# Mutations in a minibinder against an Hsp90 ATPase activator homologue domain

A loop tryptophan stands out in the target site, which also includes an aromatic pocket and a helix bearing a glutamate. The target is an Activator of Hsp90 ATPase homologue 1/2-like C-terminal domain-containing protein from unclassified Opitutaceae, and the binder has 74 residues. No design was made or assayed, and all structures and binding effects are computed.

Target sequence: MSSSLSSEGLAAGEVHLEFELNAEIERVWTALTQDIEHWWPKAFYTSERSKRFVLEAKLGGMMGEVFGPGEGLIWYQVIGVDRPNSLMLSGYLLPPWAGPGISLARFALTAISETQTKLEFFDSTFGKMSSCSNEEGWQQIFSEHFKAYVEASA

Starting binder: MSEEERARRVERYRKSLSPEELEAVREAVEAVKAAGAKPSKEIVSKALRRILGGFYIPNWFAMILLAYDLASRQ

Computed backbone of the complex, before any changes:
Amino acid sequence: MSSSLSSEGLAAGEVHLEFELNAEIERVWTALTQDIEHWWPKAFYTSERSKRFVLEAKLGGMMGEVFGPGEGLIWYQVIGVDRPNSLMLSGYLLPPWAGPGISLARFALTAISETQTKLEFFDSTFGKMSSCSNEEGWQQIFSEHFKAYVEASA
Amino acid sequence: MSEEERARRVERYRKSLSPEELEAVREAVEAVKAAGAKPSKEIVSKALRRILGGFYIPNWFAMILLAYDLASRQ
């Protein structure tokens, strides 16, 4: 007796967000990458063991939570860097709560003027998961935490 | 956030989260209310982390926001 392949539980989702920031592009890049542990909200850490949230803006760098030496959780790995304009990232989703699946993210920075930058965030997911969107969480992270941080001394 | 915006968010997440995710949210909200703590995103996320056992990313933000909205209702 053979079993058939089922697409039950498969979902695809897309997030595309834009933010206008009152800061020059190099400051936005630094805040997004080097400073992420200072603005990433602790409420959105996934583990009690997390010491900081990092984004290593280099090929193969991690975006995720560090617990200690050699321990942590990679949300994404950096698969493309065009400093200071863009980062491309990929991540994996594993059972038991969701997955198997993938998440593909991109940050894109565009200078609007010498003192203003547009940040775009893209995230695409595909796999065995609910149809829920994480858009509002990403919106909150960038509009309440990142924007406030990057503009604090602009 | 207005009560209308909160209600729309709650409705959206109740329809889109899985039964297992909704149960974890319900359990976290009950724990927070039983403890008598003033709700915050940090408090509800701590309760969720305890229930889920860590390493949960996929709908993490939505679960925190829903738990916060539900725990904050009087």

Each step mutates the reference, the best binder so far, and is compared with it.

## Step 1: E20F and F61Y

Binder E20 lies against target W97, while F61, in helix 4, fills the pocket formed by target W40, F44, W75, N134, G137, W138 and I141. The predicted effect is strongly negative. No reliable complex emerges; burying a hydroxyl may be costly, but E20F could also be responsible.

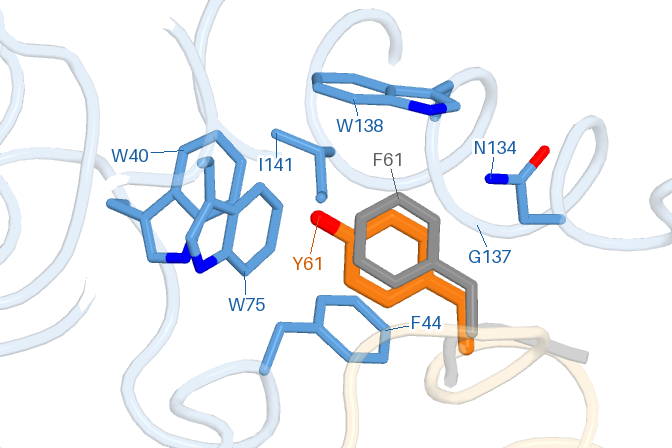
F61Y among target W40, F44, W75 and W138, with the old side chain gray, the new orange and target residues blue. The close-ups each come from a single predicted structure, whose polar contacts are dashed; the text counts only contacts that most of the models share.

## Step 2: I43V and F61P

Binder I43, in helix 3, has no lasting target contact, whereas F61 occupies the pocket. This pair ranks far lower. Its placement is uncertain, plausibly because proline removes the aromatic ring and constrains the helix backbone.

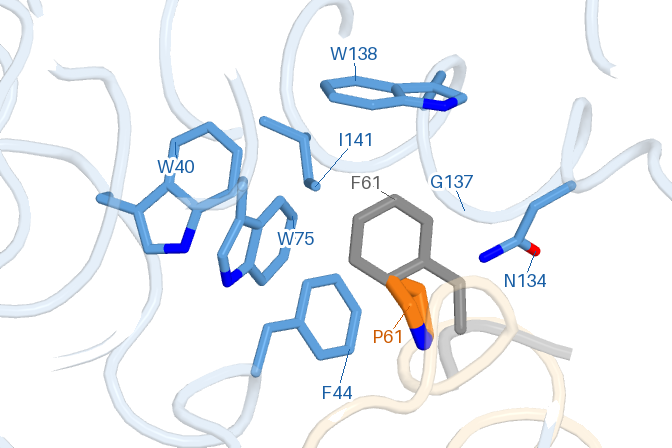
F61P with target W40, F44, W75 and W138.

## Step 3: K41Q and P58G

In the binder's loops, K41 hydrogen-bonds to target Q140 and P58 rests on target L93 and A98. The modelled interaction gets stronger, and this variant becomes the reference. Q41 keeps the Q140 bond, the G58 backbone bonds to target N134, and binder Y56 gains a bond to the target W97 backbone. Glycine may let the loop settle closer, although neither mutation is tested alone.

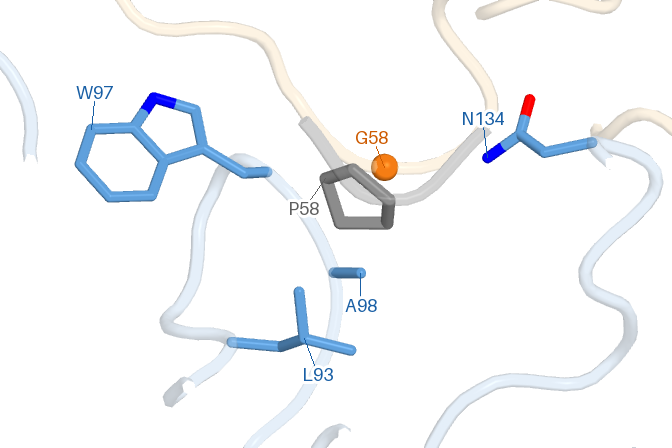
P58G with target L93, W97, A98 and N134.

## Step 4: R12L

Binder R12, in helix 1, forms a salt bridge with target E136. Leucine here brings a predicted loss. It makes no persistent contact, and although binder R9 now pairs with E136, that apparently does not replace the lost bridge.

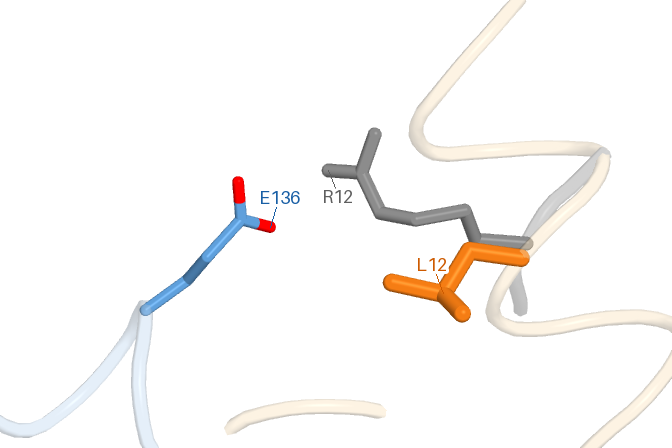
R12L beside target E136.

## Step 5: L65F

Binder L65, in helix 4, leans on target E136. Phenylalanine is predicted to be tolerated, leaving the reference unchanged. The ring also reaches target G137 and Q140, but binder F61 loses touch with target W40, perhaps cancelling any benefit.

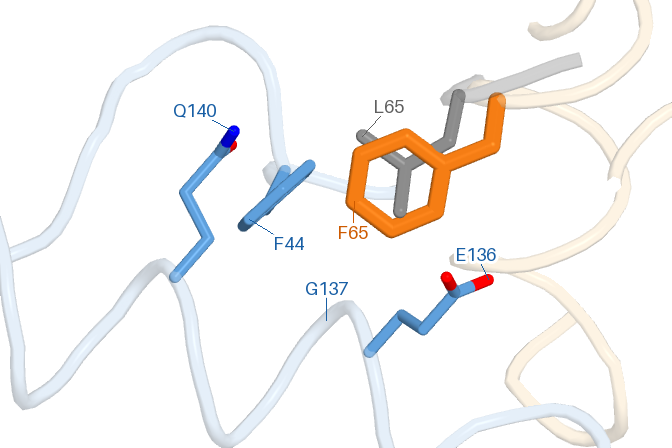
L65F with target F44, E136, G137 and Q140.

## Step 6: S18P and I57V

Both positions lie in binder loops: S18 has no regular partner, and I57 touches target W75. The pair ranks about level with the reference, which is retained. P18 grazes target S130 and V57 shifts to target W97. The backbone bonds gained in step 3 disappear, suggesting that they are not essential.

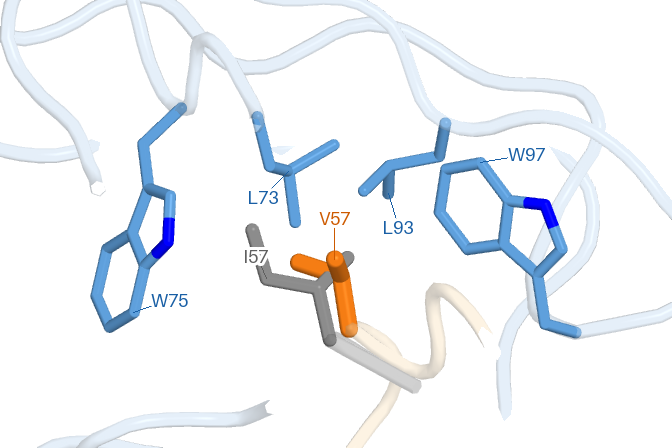
I57V with target L73, W75, L93 and W97.

## Step 7: Y56V and N59I

In the loop before helix 4, binder Y56 lies against target W97 and bonds to its backbone, while N59 touches target C132. The mutations are predicted to be severely damaging. No dependable binding mode remains; two β-branched residues may distort this loop, and valine offers W97 less surface.

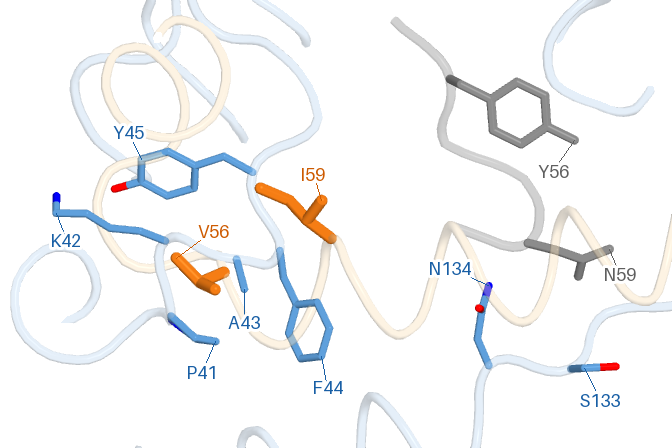
N59I and Y56V laid onto the earlier design's pose, with target F44, Y45, S133 and N134.

## Step 8: E42D

Binder E42, in helix 3, contacts target A43. The predicted effect is neutral, so E42 stays. Aspartate keeps the charge and hydrogen-bonds to the A43 backbone, apparently an even trade.

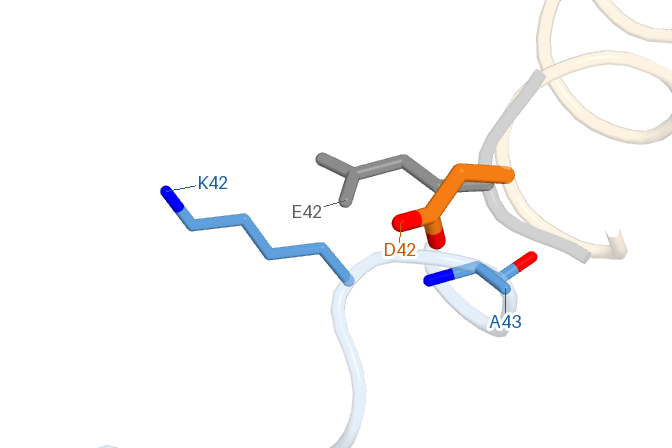
E42D with target K42 and A43.

## Step 9: Q41L and F61R

Binder Q41 bonds to target Q140, and F61 both fills the pocket and bonds through its backbone to target N134. A large predicted loss follows. The complex is poorly defined, probably because arginine brings a charge to a largely nonpolar cavity, though this pair cannot separate the two effects.

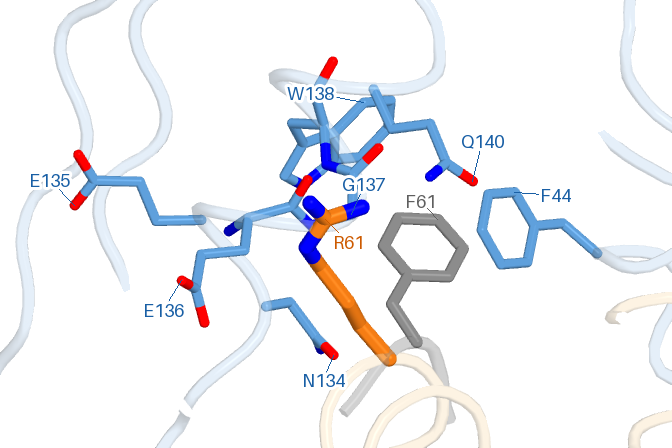
F61R laid onto the earlier design's pose, with target F44, N134, E136 and W138.

## Step 10: Q41N and I64S

Binder Q41 reaches target Q140, and I64, in helix 4, covers target F44. The variant ranks much lower. It has no trustworthy pose; serine may leave F44 uncovered, and asparagine may fall short of Q140.

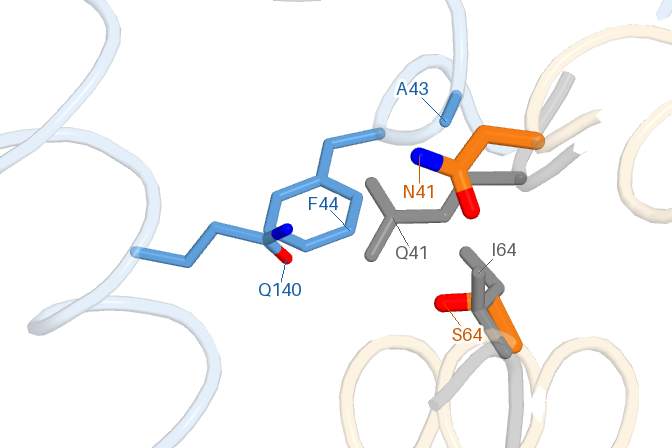
Q41N and I64S with target A43, F44 and Q140.

## Step 11: K46F and I64K

Binder K46, in helix 3, only brushes target E48, while I64 sits against target F44. The modelled interaction gets far weaker. The binder cannot be placed reliably. Together with step 10, this suggests that position 64 needs a nonpolar side chain, though both tests include another mutation.

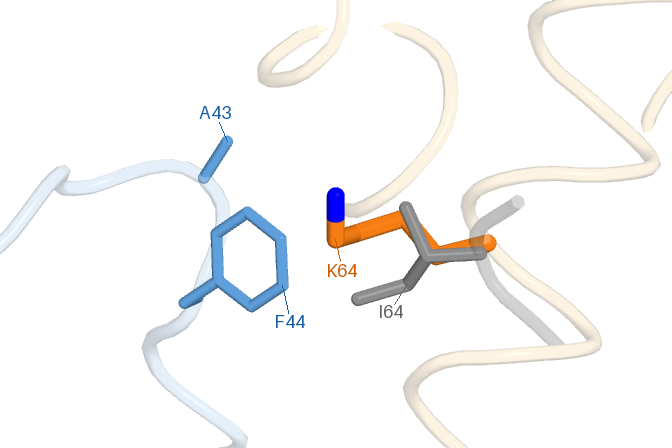
I64K with target A43 and F44.

## Step 12: Y13E and L17F

Binder Y13, in helix 1, hydrogen-bonds to target E136, and the loop residue L17 has no stable contact in the reference. The predicted effect is negative. F17 meets target C132, but E13 only skims target C132 and S133. Replacing a hydrogen-bond donor with an acid near E136 is a likely cause.

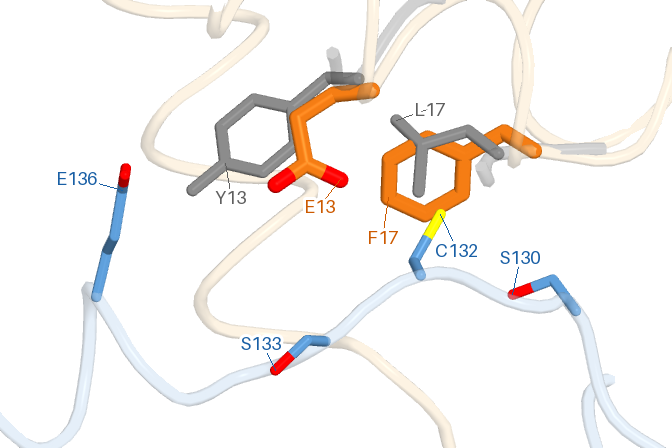
Y13E and L17F with target S130, C132, S133 and E136.

## Step 13: R49V and L65A

Binder R49, in helix 3, bonds to the target Y45 backbone, lies along target T46 and S47, and forms a salt bridge with target E48; L65 touches target E136. This combination ranks lower. V49 keeps only the T46 and S47 contacts, and A65 loses its partner. Binder R50 takes over the E48 bridge, seemingly without making up for the shorter side chains.

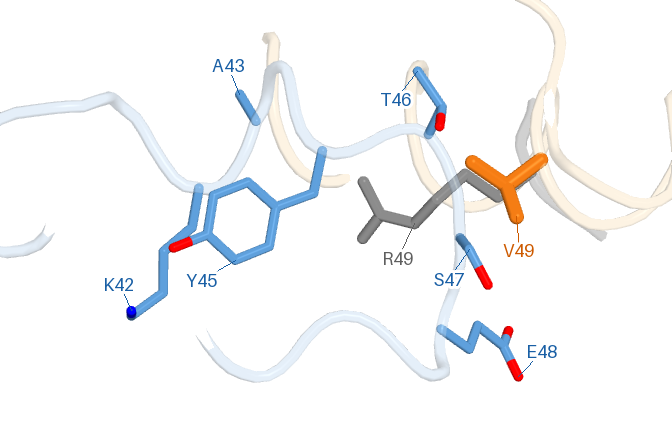
R49V with target Y45, T46, S47 and E48.

## Step 14: A62Q

Binder A62, in helix 4, bonds through its backbone to target N134. Glutamine is predicted to be damaging. It touches target C132 and hydrogen-bonds to target N134 and the S133 backbone, but binder G58 loses its N134 bond. The larger side chain may crowd a close backbone approach.

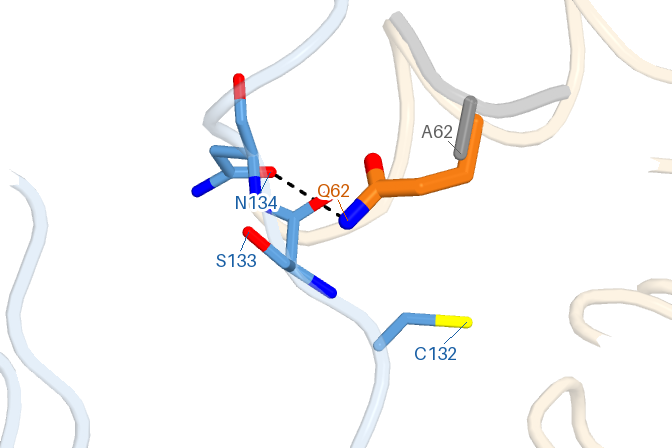
A62Q with target C132, S133 and N134.

## Step 15: W60Y and Y68N

In helix 4, binder W60 lies over target F44, Y45 and T46 and bonds to the F44 and Y45 backbones; Y68 has no consistent target contact. The result is a predicted gain, and both mutations are carried forward. Y60 touches only T46, N68 remains unengaged, and binder E42 now meets target K42. These contacts do not explain the gain, and neither mutation can be credited alone.

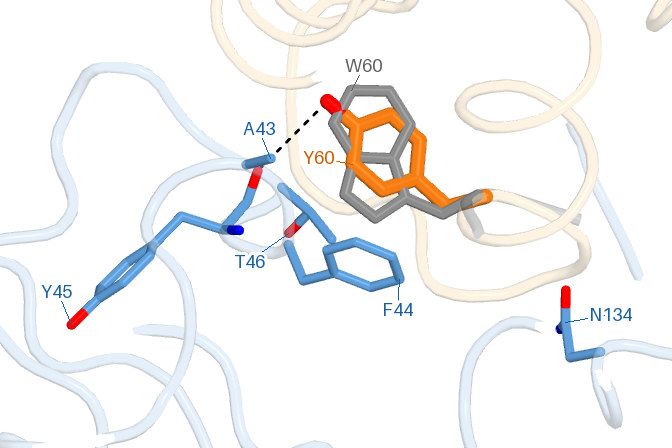
W60Y with target F44, Y45 and T46.

## Step 16: Q41L

Binder Q41 still hydrogen-bonds to target Q140. Leucine is predicted to be advantageous and is kept. L41 packs against target A43 and F44, binder I64 extends to A43, and binder R50 forms a salt bridge with target E48. Covering this nonpolar patch seems worth more than the Q140 bond. That points to F61R as the problem in step 9, although the background differs.

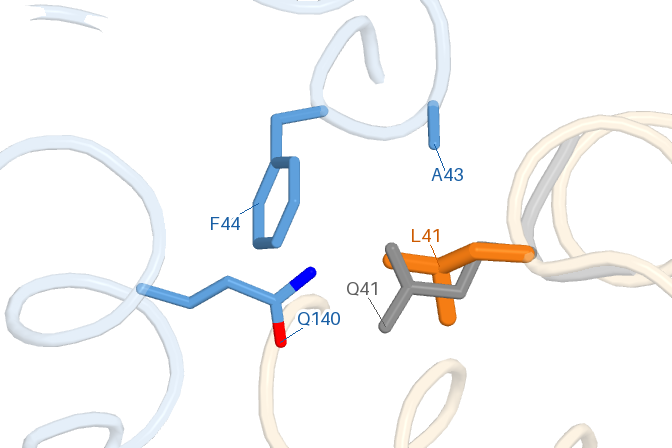
Q41L with target A43, F44 and Q140.

## Final design and site preferences

The best design carries K41L, P58G, W60Y and Y68N. It ranks far higher than the start and has a confidently modelled interface.

Final binder: MSEEERARRVERYRKSLSPEELEAVREAVEAVKAAGAKPSLEIVSKALRRILGGFYIGNYFAMILLANDLASRQ

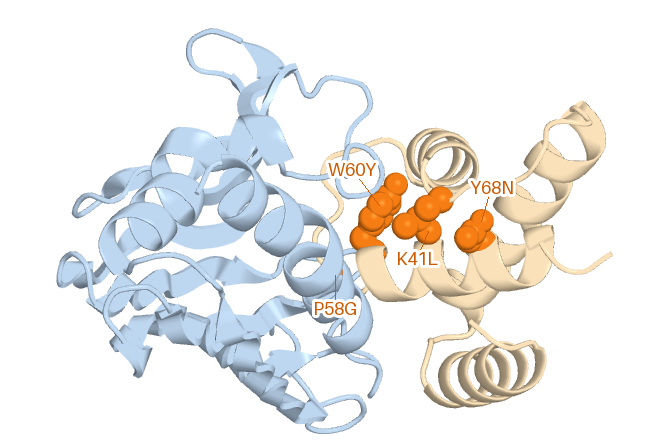
The final complex, with the target pale blue, the binder pale orange and side chains that differ from the start as orange spheres.

The predictions favor a nonpolar center, with binder F61 in the aromatic pocket and L41 and I64 over target A43 and F44. Around it, they favor binder R12 and Y13 facing target E136, R49 facing target E48, and the Y56–N59 loop between target W97 and C132. Small residues at binder positions 58 and 62 appear to suit the approach to target N134. The best design has tyrosine at 60, while D42, V57 and F65 appear tolerated.

The predictions argue against removing the charge at 12 or placing glutamine at 62. On evidence from paired mutations only, they also disfavor replacing F61, polar residues at 64, an acid at 13, a short side chain at 49, and β-branched residues at both 56 and 59.